# Side-chain preferences of an antibody Fv against UPF0235 protein DKM22_03425

The target is UPF0235 protein DKM22_03425 from Candidatus Melainabacteria: MVNFLKETDKGLIIHLKIIPNSSKCDIVFEETFLKVKVTAQPIENKANKNLIEYLAKRLHRAKTSIQIVKGETSKEKTVFIEGMTSKDFIDQLS

The starting Fv, numbered sequentially along its heavy (H:) and light (L:) chains: VH: QVQLVQSGAEVKKPGASVKVSCKASGYTFTDYNMEWVRQAPRQGLEWMGEIEPDDGDARLNQKFKDRVTMTRDTSTSTVYMELSSLRSEDTAVYYCARIAPFTDNNYWGQGTLVTVSS VL: DIVMTQTPLSLSVTPGQPASISCRSSQSENAGLLPFILYWYLHKPGQPPQLLIYEASKRASGVPDRFSGSGSGTDFTLKISRVEAEDVGVYYCMQNLQTPRTFGGGTKVEIK

Computed backbone of the complex, before any changes:
Amino acid sequence: MVNFLKETDKGLIIHLKIIPNSSKCDIVFEETFLKVKVTAQPIENKANKNLIEYLAKRLHRAKTSIQIVKGETSKEKTVFIEGMTSKDFIDQLS
Amino acid sequence: QVQLVQSGAEVKKPGASVKVSCKASGYTFTDYNMEWVRQAPRQGLEWMGEIEPDDGDARLNQKFKDRVTMTRDTSTSTVYMELSSLRSEDTAVYYCARIAPFTDNNYWGQGTLVTVSS
Amino acid sequence: DIVMTQTPLSLSVTPGQPASISCRSSQSENAGLLPFILYWYLHKPGQPPQLLIYEASKRASGVPDRFSGSGSGTDFTLKISRVEAEDVGVYYCMQNLQTPRTFGGGTKVEIK
């Protein structure tokens, strides 16, 4: 059971924490949040852009379908991905 | 076993500052934001701000921005909220809290009464 | 800032009777996400706020089933099917959609 993913009729809500300045982009499942490593510096705009780009590429989704709905200036974020299910998300990462 | 234990009650005069501590245990301190909420007598709950304990970055309610400072000490797993230029309307119980979305993982300190009187 | 408007401001309830509390968000953008980040708290003097409902409708651990939450869009309701003496206090809704996190103005529930 993955309690940081919530499926809605419009898409998927994800609770995550961004880790900037990583050597590579990566996704790690933690107990109550998704840890997303990005290579960008911890400059707010750059890290957020890298997060969206990485998620879009990794999940085969348009960047415009991915929205940071909470935590624009925080490393702890709530992200919405239009049209995605929890199953889609898990399958894409396996 | 998540616990948030706050420092004790304080009595202050107008114009002074107060620094309230919140010691966290039972989880990885740097993984979660910590929030401060206050409740004045006969008033509702009011969010004061949040701190990211890994680097100390904070987002403050605009209402308090010039008077509140939030810091932390990762070696003791403790966050601090300092409110300066105290006024009588700052008399309240101050709570630290860790609130996660999508779960009932919702943890509050016991509260710290700060009384501002002349 | 998202304003959460609660009604009524107070309720005086005969023991064993139902109570209903309304909470409305000022924010319509992303309102479809509010059910997933909408909370209800009970606050009693001398205690920290107690979480009752998360995700608009899910009871927190240990909360009696006489408490139920519902709602969608910008409108949410907390119901107590049979009010008991231990339910006295001030009830708050809270949104976690945007910073700053905001609470409703509170609804005082008391026994008459």
């Amino acid at each position: 059971m993955v309690n940081f993913l919530k499926e809605t009729d419009k898409g998927l809500i994800i609770h995550l924490k961004i880790i900037p300045n990583s050597s590579k982009c990566d996704i790690v499942f933690e107990e109550t949040f998704l840890k997303v490593k990005v290579t960008a510096q911890p400059i707010e705009n750059k890290a957020n852009k890298n997060l969206i780009e990485y998620l879009a590429k990794r999940l085969h989704r348009a960047k415009t379908s991915i929205q940071i709905v909470k935590g624009e200036t925080s490393k702890e974020k709530t992200v919405f991905i239009e049209g995605m299910t929890s199953k889609d998300f898990i399958d894409q990462l396996s | 076993q998540v616990q948030l234990v706050q420092s004790g009650a304080e009595v202050k005069k107008p114009g002074a500052s107060v620094k309230v501590s919140c010691k966290a245990s039972g989880y990885t301190f740097t993984d979660y934001n910590m929030e401060w909420v206050r409740q004045a007598p006969r008033q509702g709950l009011e969010w004061m701000g949040e701190i990211e304990p890994d680097d100390g970055d904070a987002r403050l309610n605009q209402k308090f921005k010039d008077r509140v400072t939030m810091t932390r000490d990762t070696s003791t797993s403790t966050v601090y909220m300092e409110l300066s230029s105290l006024r009588s309307e700052d008399t309240a119980v101050y709570y630290c809290a860790r609130i996660a979305p999508f779960t009932d993982n919702n943890y509050w300190g016991q509260g710290t009464l700060v009384t501002v009187s002349s | 800032d998202i304003v959460m408007t609660q009604t009524p401001l107070s309720l005086s309830v005969t023991p064993g009777q139902p109570a209903s509390i309304s909470c409305r968000s000022s924010q319509s953008e992303n309102a479809g996400l509010l059910p997933f980040i909408l909370y209800w708290y009970l606050h009693k003097p001398g205690q920290p706020p107690q979480l009752l409902i998360y995700e608009a409708s899910k009871r927190a651990s240990g909360v009696p089933d006489r408490f139920s939450g519902s709602g969608s869009g910008t409108d949410f309701t907390l119901k107590i099917s049979r009010v008991e003496a231990e339910d006295v206090g001030v009830y708050y809704c809270m949104q976690n959609l945007q910073t700053p996190r905001t609470f409703g103005g509170g609804t005082k529930v008391e026994i008459k």

Every structure and outcome here reflects how a prediction model sees the interface, and none comes from an experiment.

## The surface around target Lys6

The swap H:p.Phe102Trp scores below the starting design. In CDR-H3, H:Phe102 nestles among target Phe4, Lys6, Ile13 and His15, whereas the tryptophan design cannot be placed reliably on the target. The site probably suits a single ring better than the bulkier indole.

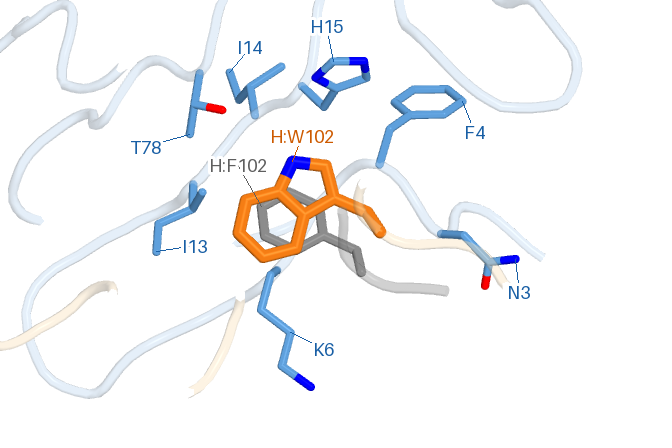
H:p.Phe102Trp, with the old side chain in gray, the new one in orange and target residues, including Phe4, Lys6, Ile13 and His15, in blue. In every panel, a dashed line is a polar contact in that particular model; some don't hold up in repeat predictions, and the text doesn't count them.

With L:p.Phe36Gly, predicted binding is far weaker than at the start. The CDR-L1 phenylalanine lies against target Lys6, Thr8 and Ile13, and without it the binding mode becomes uncertain. Glycine offers no side chain to cover these strand residues and may also loosen the loop.

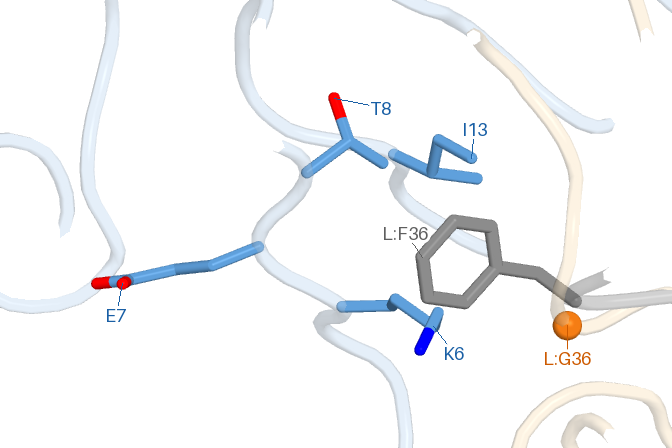
L:p.Phe36Gly beside target Lys6, Glu7, Thr8 and Ile13.

L:p.Lys58Asp scores about level with the start and is not kept. It removes a CDR-L2 positive charge close to target Lys6, but the aspartate only grazes that lysine and forms no salt bridge. The original repulsion appears to cost little.

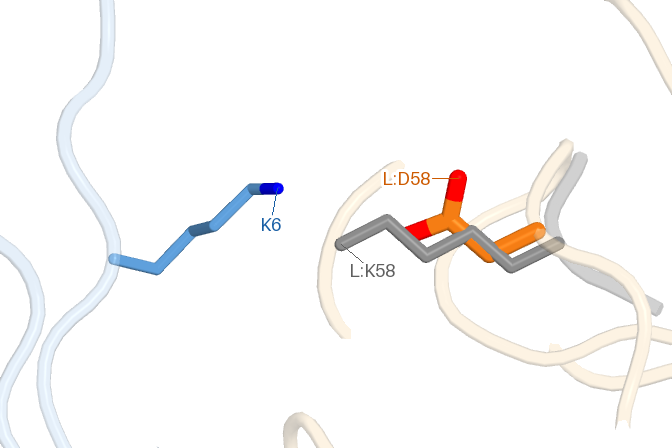
L:p.Lys58Asp beside target Lys6.

## CDR-H1, CDR-H2 and the light-chain loops

The pair H:p.Asp31Thr + H:p.Asp54Tyr underperforms the start in silico by a wide margin. H:Asp31 originally rests against target Phe33, and H:Asp54 forms salt bridges with target Lys17 and Lys75. The altered Fv yields no dependable model of the complex. Losing a carboxylate between the lysines is a plausible cause, although neither swap is tested alone.

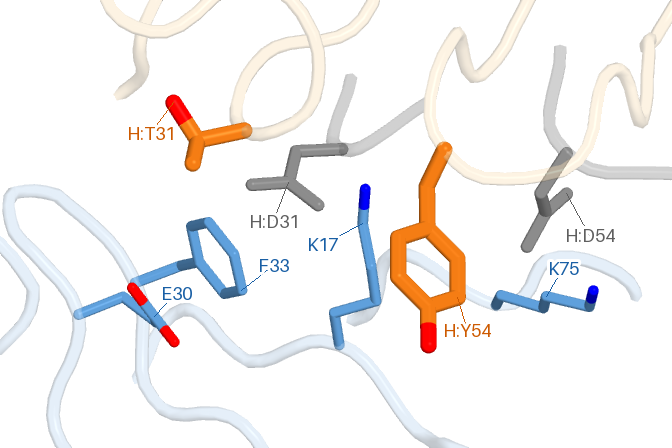
H:p.Asp31Thr + H:p.Asp54Tyr with target Lys17, Glu30, Phe33 and Lys75.

For H:p.Tyr32His + L:p.Phe36Tyr, the predicted effect is positive, making this the best design so far. H:His32 stays against target Phe33 but lacks the tyrosine's hydrogen bond to target Thr32. L:Tyr36 covers target Lys6, Thr8 and Ile13 just as phenylalanine does. These contacts do not explain the gain, which belongs to the pair as a whole.

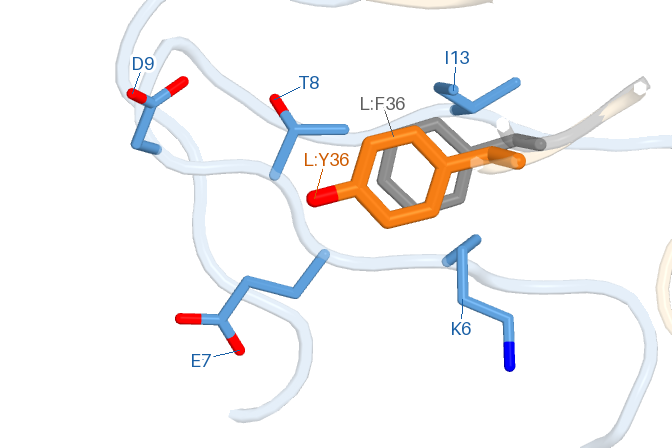
L:p.Phe36Tyr among target Lys6, Glu7, Thr8, Asp9 and Ile13.

Adding L:p.Arg101Leu gives a design that is superior by the score, and the swap is carried forward. The CDR-L3 arginine holds a positive charge near target Lys70, which the neutral leucine merely brushes. Nearby, L:Leu97 gains contact with target Val69, while L:Asn96 loses its packing against Lys70. Relief of repulsion, perhaps helped by this rearrangement, is the likely benefit.

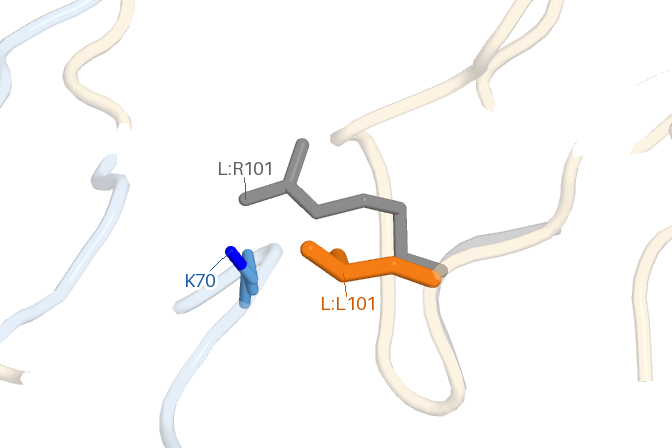
L:p.Arg101Leu beside target Lys70.

L:p.Gly32His leaves predicted binding about the same as in the best design so far. The CDR-L1 glycine has no lasting contact with the target, whereas histidine reaches target Lys10. That added contact seems to contribute little, and glycine stays.

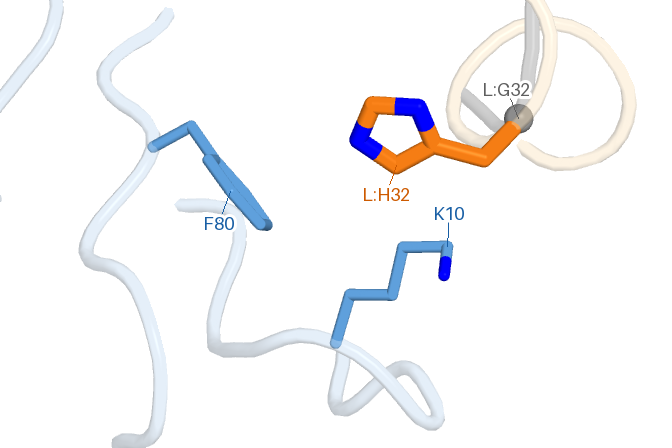
L:p.Gly32His with target Lys10 and Phe80.

## CDR-H1 at target Ser74 and Glu76

H:p.Asn33Arg scores far below the best design so far. H:Asn33 hydrogen-bonds to target Ser74, lies against target Glu76 and bonds to that glutamate through its own backbone. Arginine preserves these interactions, adding a salt bridge to Glu76 and a hydrogen bond to its backbone. However, it also brings positive charge near target Lys70, and H:Arg59 loses its packing against target Thr73. Repulsion and extra bulk may outweigh the new bonds.

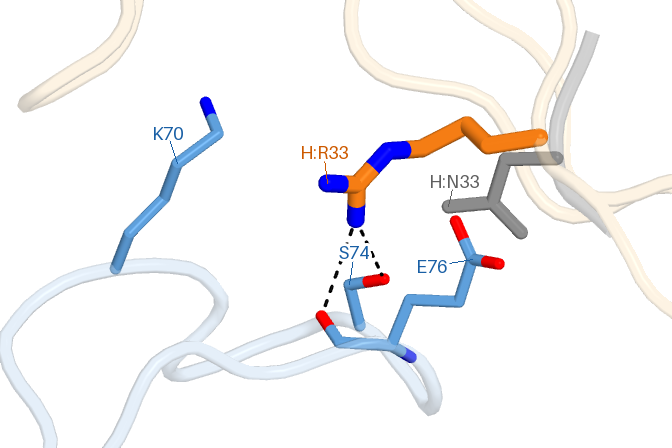
H:p.Asn33Arg with target Lys70, Ser74 and Glu76.

The predicted effect of H:p.Asn33Tyr + H:p.Asn105Gln is strongly negative. Tyrosine keeps the asparagine's interactions and adds a hydrogen bond to the backbone of target Glu76, while H:105 only skims target Thr32 with either side chain. Elsewhere, H:His32 loses its packing against target Phe33, and H:Arg59 loses both its packing and its hydrogen bond at target Thr73. Together with the arginine design, this suggests that a large residue at H:33 disturbs neighbouring contacts, although the glutamine may contribute.

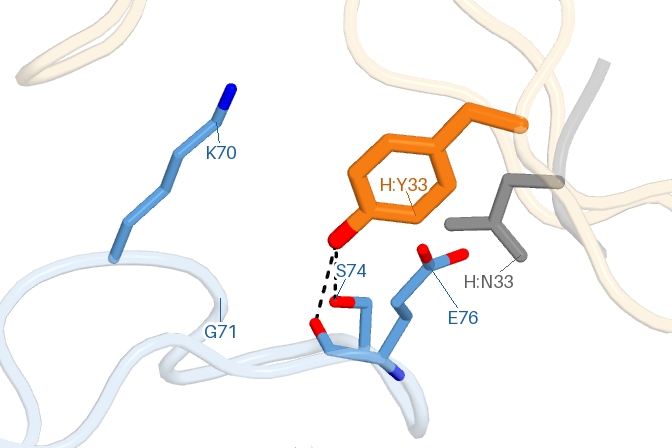
H:p.Asn33Tyr with target Lys70, Gly71, Ser74 and Glu76.

## The target's strands and their margins

H:p.Ala100Val + L:p.Ile37Leu outperforms the best design so far in silico and replaces it. Neither original residue touches the target consistently. H:Val100 now lightly meets target His15 and Thr32, and L:Leu37 just reaches target Thr78. H:His32 also gains hydrogen bonds to target Thr32 and Glu76. These modest aliphatic changes may help the surrounding loops settle, but their separate contributions are unknown.

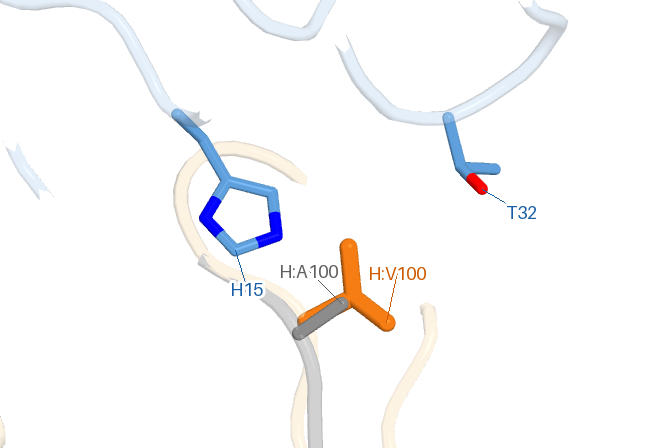
H:p.Ala100Val beside target His15 and Thr32.

Against this design, H:p.Asp57Thr + L:p.Tyr36Arg is far inferior by the score. The threonine gives up only a faint contact with target Thr73. The arginine trades the ring's cover of target Lys6, Thr8 and Ile13 for a hydrogen bond to the backbone of target Glu7, and the Fv shifts on the target. Lost aromatic packing could explain the decline, though the pairing leaves the cause open.

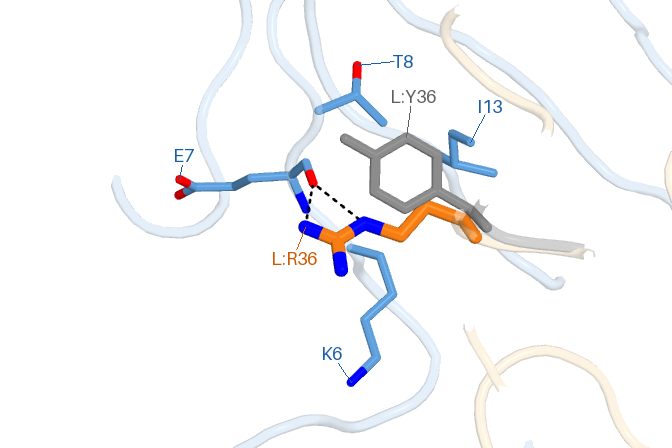
L:p.Tyr36Arg among target Lys6, Glu7, Thr8 and Ile13.

L:p.Lys58Arg has an essentially neutral predicted effect and is set aside. Like lysine, arginine puts a positive charge near target Lys6. Since aspartate also makes little difference, charge at this position seems unimportant.

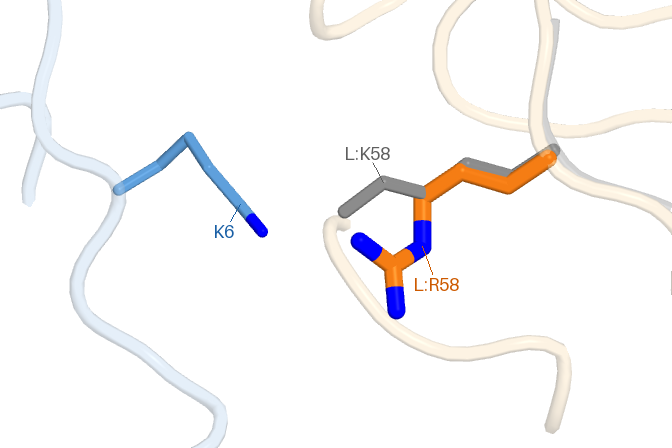
L:p.Lys58Arg beside target Lys6.

With H:p.Asn33His + L:p.Tyr36Glu, predicted binding is much weaker than in the best design so far. Both new residues retain their predecessors' contacts, yet H:Glu52 loses its salt bridge to target Lys75, and H:Arg59 its hydrogen bond to the backbone of target Thr73. Histidine may unsettle CDR-H2 as the other larger residues at H:33 appear to do. Glutamate may also be a poor substitute for a ring beside the nonpolar target Ile13.

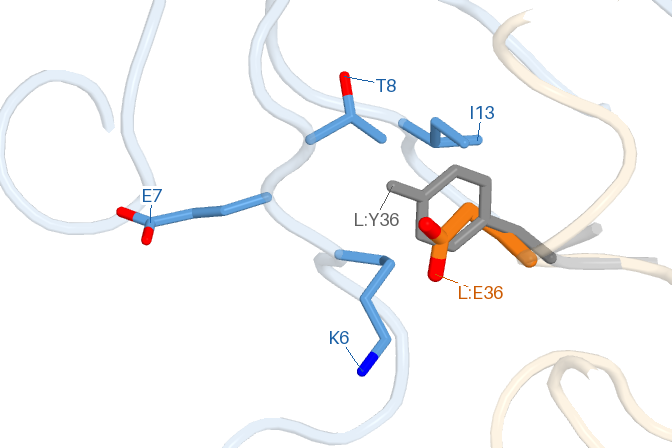
L:p.Tyr36Glu with target Lys6, Glu7, Thr8 and Ile13.

L:p.Tyr36Leu + L:p.Lys58Glu scores below the best design so far. Leucine still meets target Lys6 but no longer covers Thr8 or Ile13. The glutamate removes the like charge near Lys6 without finding a stable partner. Given the tolerance of L:58 to other swaps, reduced coverage at L:36 is the likelier explanation, though it is not isolated here.

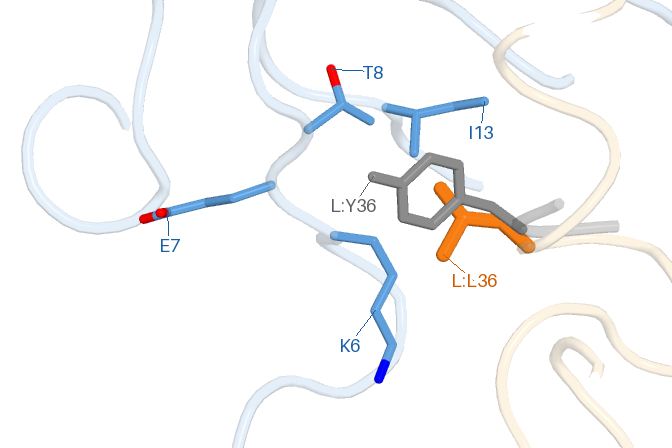
L:p.Tyr36Leu beside target Lys6, Glu7, Thr8 and Ile13.

## The CDR-H3 edge, CDR-H2 and CDR-L1

H:p.Asn105His performs on a par with the best design so far in silico and is not adopted. The asparagine's glancing contact with target Thr32 disappears, and histidine makes no persistent contact in its place, suggesting a peripheral position.

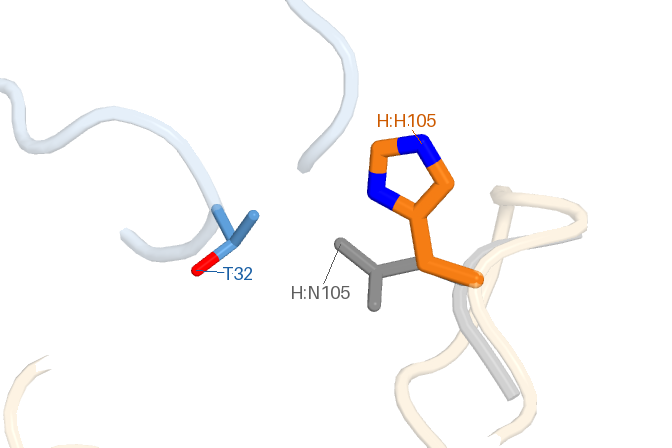
H:p.Asn105His near target Thr32.

For H:p.Glu52Asn + L:p.Leu33Trp, the predicted effect is large and negative. H:Glu52 sits against target Ser74, hydrogen-bonds to it and to the backbone of target Lys75, and pairs with that lysine's charge. L:Leu33 fits a hydrophobic patch of target Ile13, Val69 and Phe80. With both replaced, no trustworthy arrangement of the complex emerges. The missing charge, crowding by tryptophan, or both could be responsible.

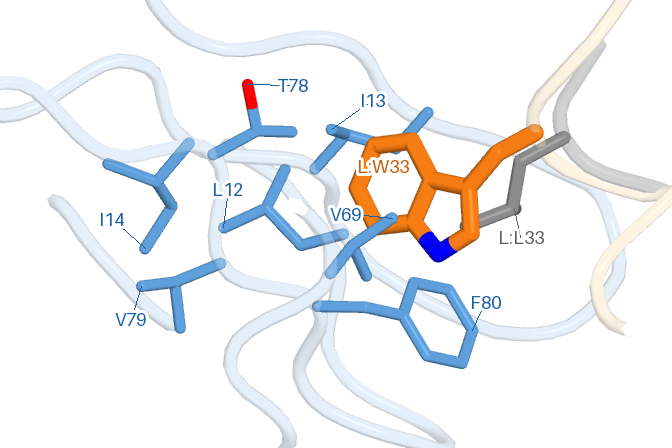
L:p.Leu33Trp, laid onto the earlier design's pose, with target residues including Ile13, Val69, Thr78 and Phe80.

H:p.Asn105Ser scores about the same as the best design so far, so asparagine remains. Serine loses the slight contact with target Thr32, while H:Asp54 gains packing against target Lys75. As with histidine, little seems to depend on the side chain at H:105.

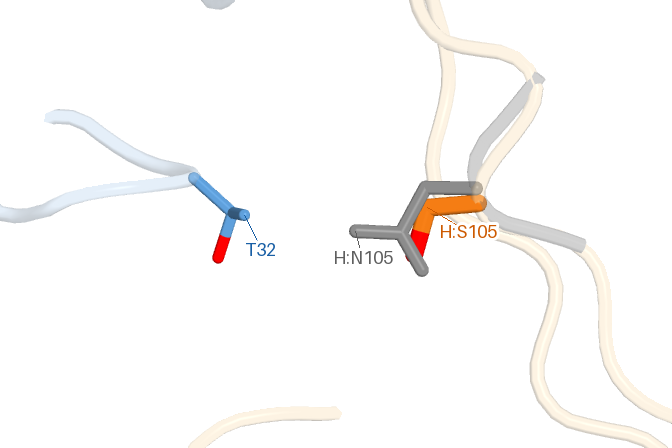
H:p.Asn105Ser near target Thr32.

## The interface as a whole

The overall best design carries H:p.Tyr32His + H:p.Ala100Val + L:p.Phe36Tyr + L:p.Ile37Leu + L:p.Arg101Leu. It scores far above the start, and its interface is predicted with confidence.

Its sequence: VH: QVQLVQSGAEVKKPGASVKVSCKASGYTFTDHNMEWVRQAPRQGLEWMGEIEPDDGDARLNQKFKDRVTMTRDTSTSTVYMELSSLRSEDTAVYYCARIVPFTDNNYWGQGTLVTVSS VL: DIVMTQTPLSLSVTPGQPASISCRSSQSENAGLLPYLLYWYLHKPGQPPQLLIYEASKRASGVPDRFSGSGSGTDFTLKISRVEAEDVGVYYCMQNLQTPLTFGGGTKVEIK

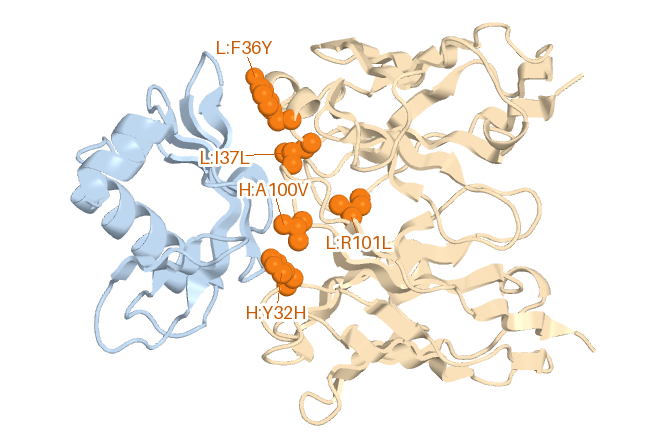
The whole final complex, with the target in pale blue, the binder in pale orange and side chains that differ from the start as orange spheres.

On the target's strands, the predictions favor well-fitted aromatic and aliphatic side chains. Phenylalanine at H:102 and tyrosine or phenylalanine at L:36 cover the surface around target Lys6 and Ile13, with L:Glu55 pairing with the lysine. L:Leu33 and L:Leu97 meet target Val69. Near target Lys70, leucine is preferred to arginine at L:101. H:His32 with L:Tyr36, and H:Val100 with L:Leu37, are supported only as pairs.

From target Thr73 to Glu76, and at target Lys17, the predictions favor an intact polar network: a compact asparagine at H:33, arginine at H:59, and acidic residues at H:52, H:54 and H:55 facing the lysines. L:58 and H:105 tolerate the single swaps tried but offer no gain.

The predictions argue against tryptophan at H:102, glycine at L:36 and arginine at H:33. Less directly, the paired swaps caution against other nonaromatic residues at L:36, other large residues at H:33, tryptophan at L:33, and removing the negative charge at H:52 or H:54.